Student: The target is a DUF1450 domain-containing protein from Bacillota.

Target sequence: MTEIKFCENNFTFGTEETMKKLKENYSNADVSVEPCLGYCGDCAVGPYALVNDEMIQADTADELYEKIKDMI

Starting antibody Fv, numbered sequentially along each chain: VH: QVQLVQSGAEVKKPGASVKVSCKASGYNITINAIHWVRQAPGQGLEWMGWIAPRDGITNYAQKVQGRVTMTADTSTSTAYMDLRSLRSDDTAVYYCARLRFSLGAGVWGQGTTVTVSS VL: DIVMTQTPLSLSVTPGQPASISCKSSQSLVNFGGGTYLYWYLQKPGQPPQLLIYEASNRASGVPDRFSGSGSGTDFTLKISRVEAEDVGIYYCMQAVEYPFTFGQGTKVEIK

Tutor: Every structure and outcome we discuss is a computational prediction rather than a measurement.

Student: How does light-chain Y99→M, in CDR-L3, compare with the start?

Tutor: It ranks lower, so the start remains the running best. An aromatic ring gives way to a flexible side chain, but neither design can be placed reliably on the target, so contacts cannot explain the difference.

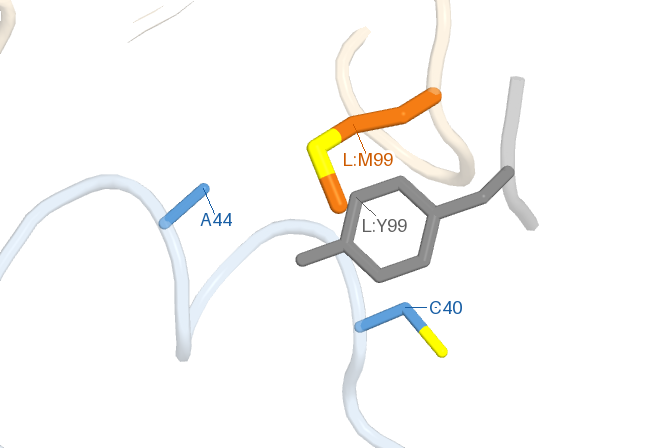
Light-chain Y99→M with target C40 and A44, showing the old side chain in gray, the new one in orange and target residues in blue. Dashes in these pictures mark polar contacts in a single prediction; some don't hold up in repeat predictions, and the text doesn't count them.

Student: What about light-chain F32→P, in CDR-L1?

Tutor: This mutant ranks higher and becomes the running best. Where the start has an uncertain placement, there is now a defined complex, with the proline resting against target G38 and Y39. Proline restricts the backbone, so it may hold CDR-L1 in a shape that suits this target loop, though removing the bulky phenylalanine could also matter.

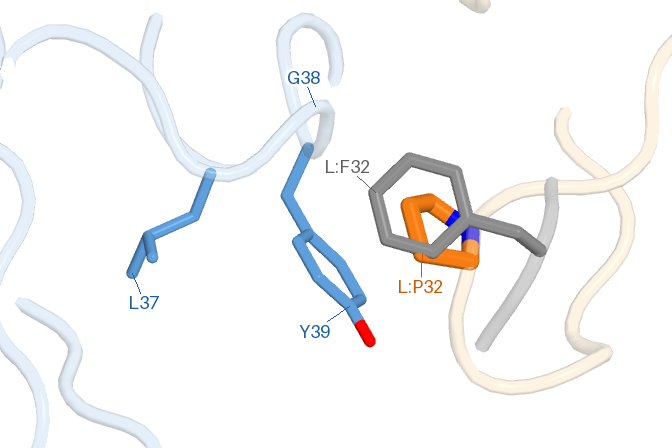
Light-chain F32→P with target L37, G38 and Y39.

Student: With that proline kept, what does heavy-chain I31→K do?

Tutor: It ranks far lower. The CDR-H1 isoleucine lies against target D59, and with lysine the prediction no longer settles on a binding arrangement. A positive charge might seem a natural partner for aspartate, but this spot appears to favor compact, nonpolar packing.

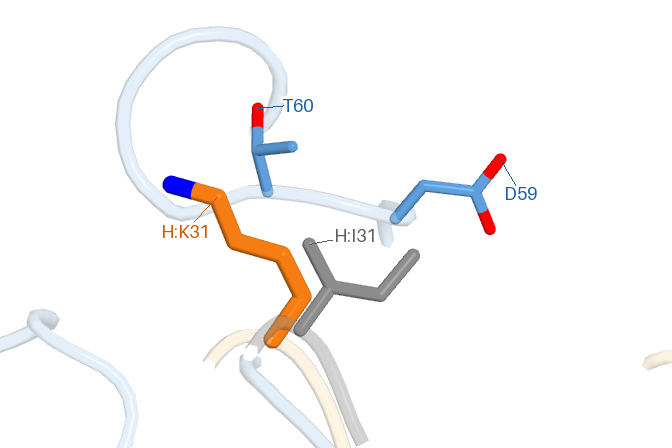
Heavy-chain I31→K with target D59 and T60.

Student: And heavy-chain H35→V, also in CDR-H1?

Tutor: Valine ranks much lower than the running best. The histidine hydrogen-bonds to the backbone of target A44, in a helix, and the mutant's placement is uncertain. Valine is shorter and has no polar group on its side chain, so it probably removes an important anchor.

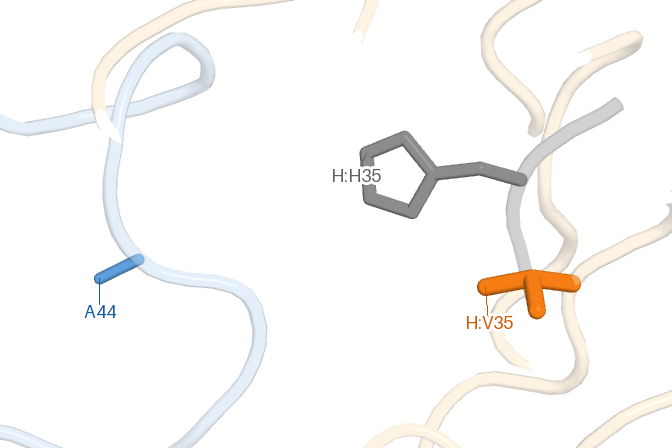
Heavy-chain H35→V with target A44.

Student: How does heavy-chain R100→N fare in CDR-H3?

Tutor: It ranks far lower, and arginine stays. That residue leans on target V45 and forms a salt bridge with target D59, whereas no reliable complex emerges with asparagine. The short, neutral amide presumably lacks both the reach and the charge for those roles.

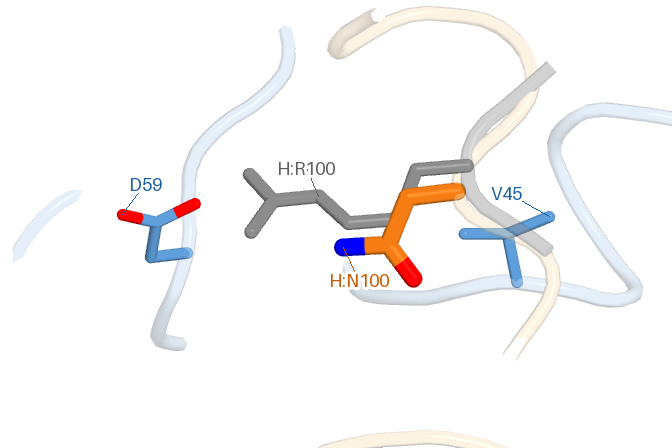
Heavy-chain R100→N with target V45 and D59.

Student: What happens with heavy-chain S102→L, in the same loop?

Tutor: The mutant ranks lower, so the change is dropped. Serine hydrogen-bonds to target D42 and Q57, while leucine only presses against Q57. One reading is that a purely hydrophobic side chain is a poor trade beside these acidic and polar neighbors.

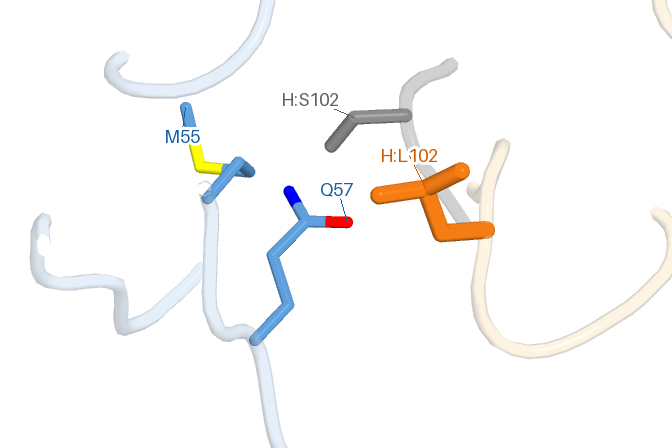
Heavy-chain S102→L with target M55 and Q57, the old binder superimposed on the new pose.

Student: Suppose the change is light-chain Y99→R?

Tutor: Then the design ranks far lower. In the running best, the tyrosine sits against target C40 and A44; with arginine, the antibody has no dependable placement. Those small, largely nonpolar residues likely suit a ring better than a charged group.

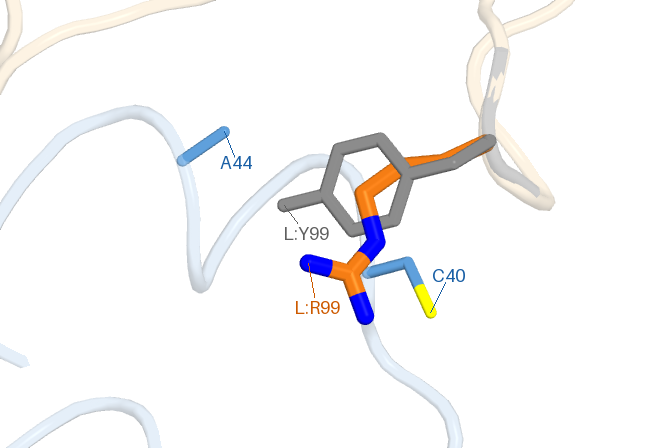
Light-chain Y99→R with target C40 and A44.

Student: Where does light-chain G35→Y, in CDR-L1, rank?

Tutor: Far higher, making it the running best. Glycine has no consistent contact with the target, whereas tyrosine lies against target Y39 and M55. It seems to fill unused space with a ring well matched to aromatic and sulfur-containing neighbors.

Other contacts shift too. Heavy-chain R54 gains a hydrogen bond to the backbone of target T12, and light-chain N31 gains one to that of target G38. Target Y39 loses its packing with light-chain P32 and its hydrogen bond to the light-chain G33 backbone, while light-chain Y99 leaves target A44.

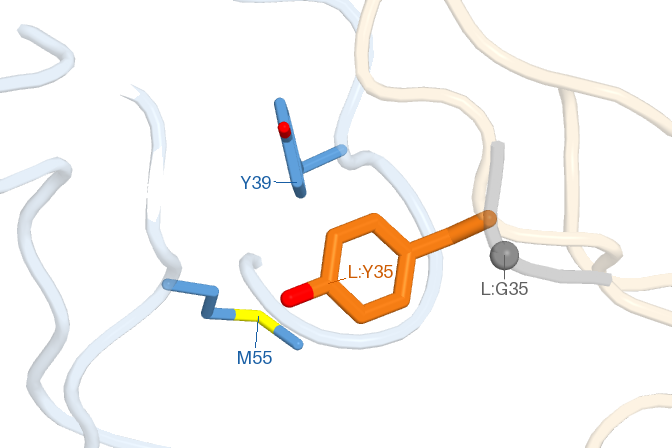
Light-chain G35→Y with target Y39 and M55.

Student: Building on that, what comes of heavy-chain F101→T?

Tutor: It ranks lower. This CDR-H3 phenylalanine covers target G41 and V45, and threonine makes no lasting contact. Light-chain Y99 regains target A44, but heavy-chain R54 loses its bond to the target T12 backbone. Threonine is probably too small to take the ring's place against the helix.

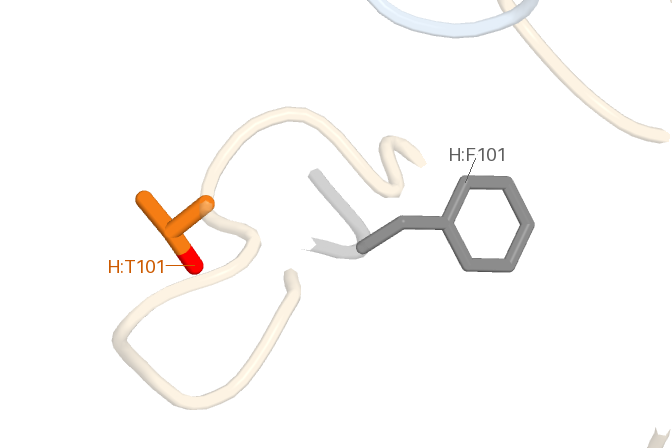
Heavy-chain F101→T, with the old binder superimposed on the new pose and no target residue near enough to draw.

Student: What about light-chain G33→N, in CDR-L1?

Tutor: That one ranks much lower. Glycine only grazes target Y39, while asparagine both packs against it and hydrogen-bonds to it, although light-chain P32 loses touch with target G38. These contacts do not explain so large a drop. Perhaps the loop needs a backbone shape that glycine adopts more easily.

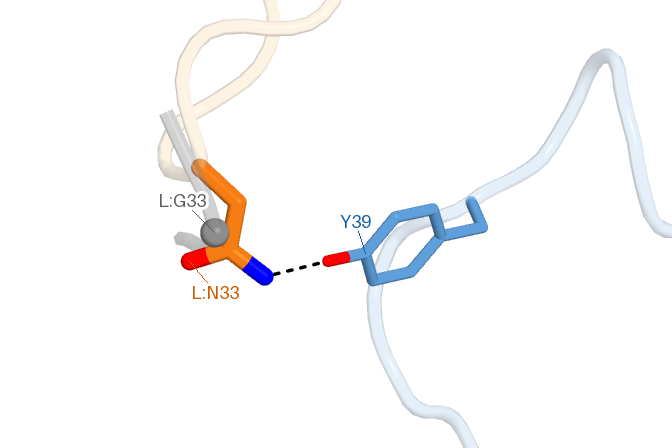
Light-chain G33→N with target Y39.

Student: How does heavy-chain S102→R compare?

Tutor: Arginine ranks higher and is carried forward in the running best. Just before this change, the serine hydrogen-bonds to target D42 through both backbone and side chain. Arginine gives up those bonds and lies along target M55 and Q57, in a strand. Its length may provide packing while its charged tip, unlike leucine, suits the polar surroundings, though no salt bridge appears for it in this mutant.

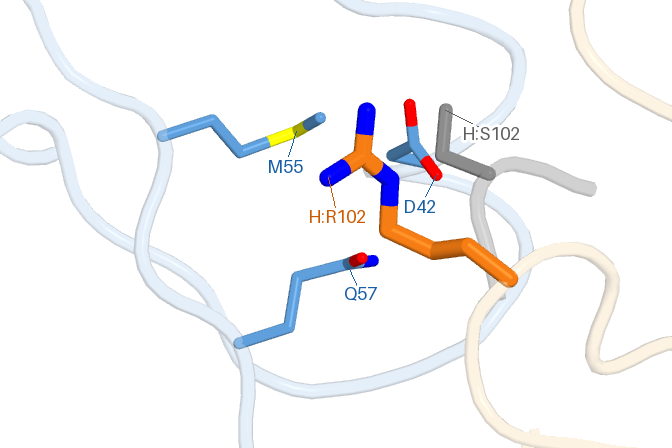
Heavy-chain S102→R with target D42, M55 and Q57.

Student: And heavy-chain I57→K, in CDR-H2?

Tutor: It ranks about the same, so isoleucine stays. Both side chains touch target T12. Lysine adds hydrogen bonds to the backbone and side chain of target N9, and heavy-chain R54 picks up target G14. The new bonds may only repay the cost of ordering a flexible lysine and displacing water.

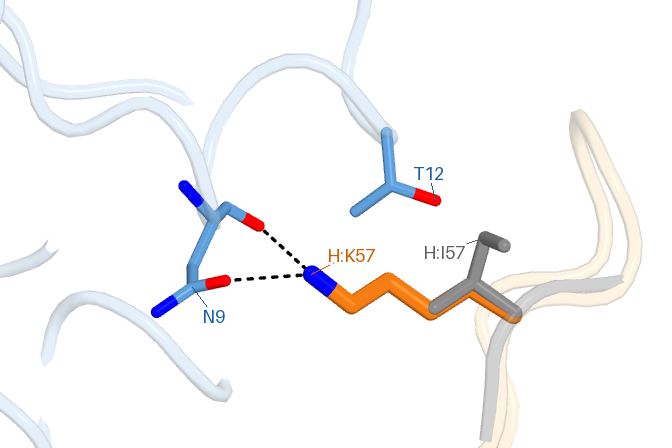
Heavy-chain I57→K with target N9 and T12.

Student: What does heavy-chain A105→R do in CDR-H3?

Tutor: The ranking hardly moves, and the running best is unchanged. Neither alanine nor arginine engages the target consistently, which likely explains why such a difference in size and charge is tolerated.

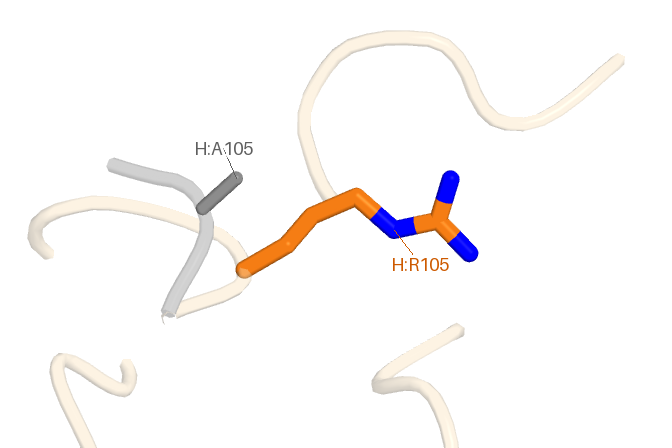
Heavy-chain A105→R, with no target residue near enough to draw.

Student: How about heavy-chain A52→M, in CDR-H2?

Tutor: Methionine ranks far lower. Alanine nestles against target T12 and F13, and the mutant cannot be positioned with confidence. The likely reason is crowding: a methyl group fits here, while a longer side chain would push the surfaces apart.

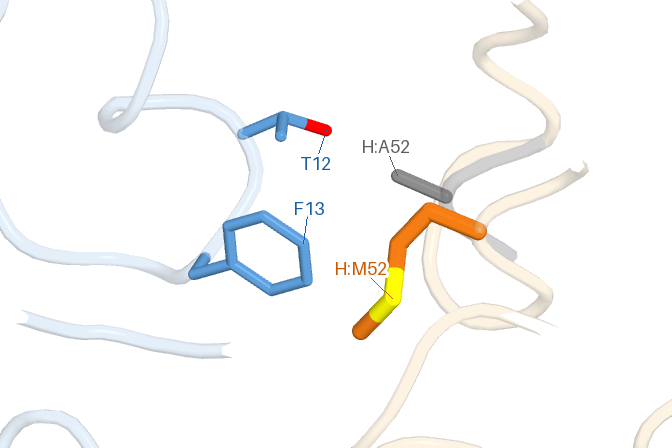
Heavy-chain A52→M with target T12 and F13.

Student: What is the outcome for light-chain Y99→I?

Tutor: It ranks lower than the running best. Tyrosine contacts target C40, but isoleucine finds no steady partner. Light-chain F101 also loses C40, and light-chain Y37 loses target Y39. On the heavy chain, R54 gains target G14 and L103 gains target A58, apparently without making up the loss. Being hydrophobic seems insufficient at this position.

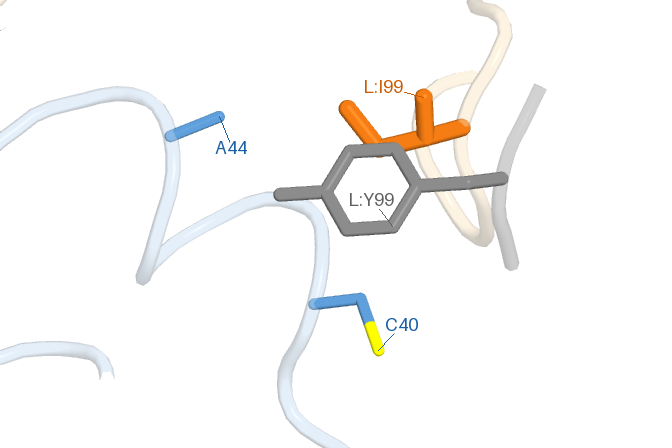
Light-chain Y99→I with target C40 and A44.

Student: And light-chain Y99→W?

Tutor: The two rank roughly level, so tyrosine is retained. Tryptophan keeps the contact with target C40, hydrogen-bonds to its backbone and reaches target N9 and A44. Meanwhile, light-chain F101 loses both C40 and A44, so the larger ring may simply take over its neighbor's share. Set beside methionine, arginine and isoleucine, this suggests a preference for an aromatic side chain.

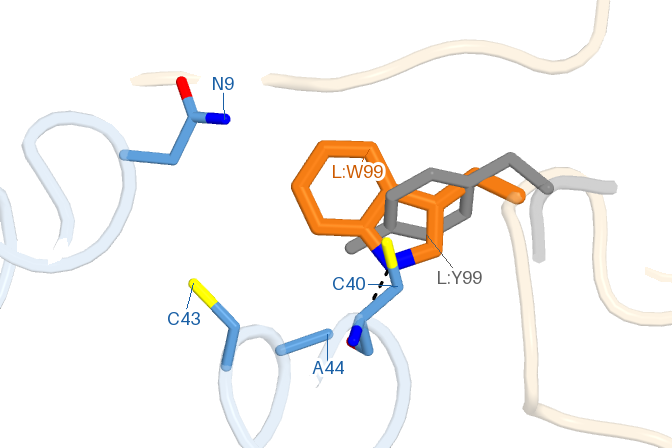
Light-chain Y99→W with target N9, C40, C43 and A44.

Student: How does light-chain N31→Q fare in CDR-L1?

Tutor: It ranks far lower. Both amides hydrogen-bond to the backbone of target G38, but only asparagine also rests on target Y39. Light-chain P32 trades its packing on G38 for a backbone hydrogen bond to Y39. Heavy-chain R102 leaves target M55, gaining a salt bridge with target D42 and a hydrogen bond to target Q57, and heavy-chain R54 loses its bond to the target T12 backbone. The extra methylene may disturb the fit across both chains, though these mixed shifts do not clearly account for the size of the drop.

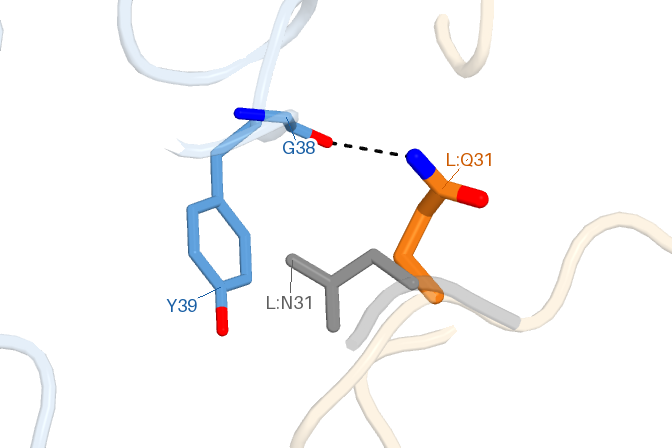
Light-chain N31→Q with target G38 and Y39.

Student: Which design is best overall?

Tutor: The one combining light-chain F32→P/G35→Y with heavy-chain S102→R. It ranks far higher than the start, and its interface is predicted with confidence.

Its sequence: VH: QVQLVQSGAEVKKPGASVKVSCKASGYNITINAIHWVRQAPGQGLEWMGWIAPRDGITNYAQKVQGRVTMTADTSTSTAYMDLRSLRSDDTAVYYCARLRFRLGAGVWGQGTTVTVSS VL: DIVMTQTPLSLSVTPGQPASISCKSSQSLVNPGGYTYLYWYLQKPGQPPQLLIYEASNRASGVPDRFSGSGSGTDFTLKISRVEAEDVGIYYCMQAVEYPFTFGQGTKVEIK

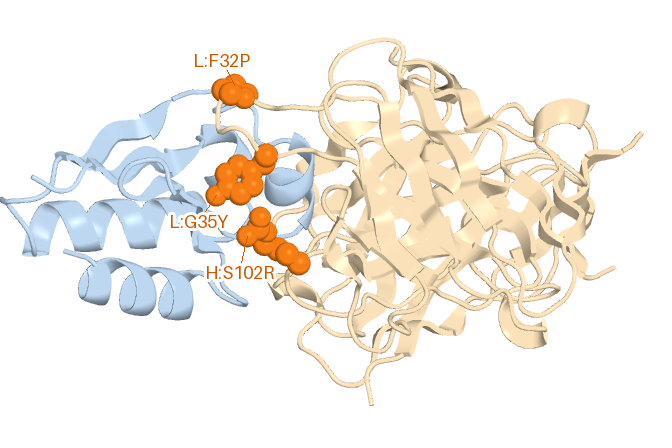
The whole final complex, with the target in pale blue, the binder in pale orange and side chains that differ from the start as orange spheres.

Student: So what does this target want from a binder?

Tutor: Around target G38, Y39 and M55, the predictions favor a closely fitted CDR-L1. That means the short amide of light-chain N31, proline at 32, glycine at 33 and tyrosine at 35, which in the best design also hydrogen-bonds to the M55 backbone.

Along the helical residues between target C40 and V45, they favor aromatic rings at light-chain 99 and heavy-chain 101, with heavy-chain H35 bonding to the target backbone. Light-chain Y37, A96 and F101 also contact this stretch, although no mutant tests them directly.

Near target M55, Q57 and D59, they favor arginine at heavy-chain 100 for a salt bridge, arginine at heavy-chain 102 for packing, and the nonpolar heavy-chain I31. Against target T12 and F13, heavy-chain 52 appears to need a small side chain, while heavy-chain 57 accepts isoleucine or lysine.

The predictions argue against adding bulk at heavy-chain 52 or light-chain 31 and 33, removing the tested rings and polar anchors from the helix, and placing a positive charge at heavy-chain 31 or light-chain 99. Extra hydrogen bonds alone do not ensure a higher rank, so weigh each new contact against what its neighbors lose.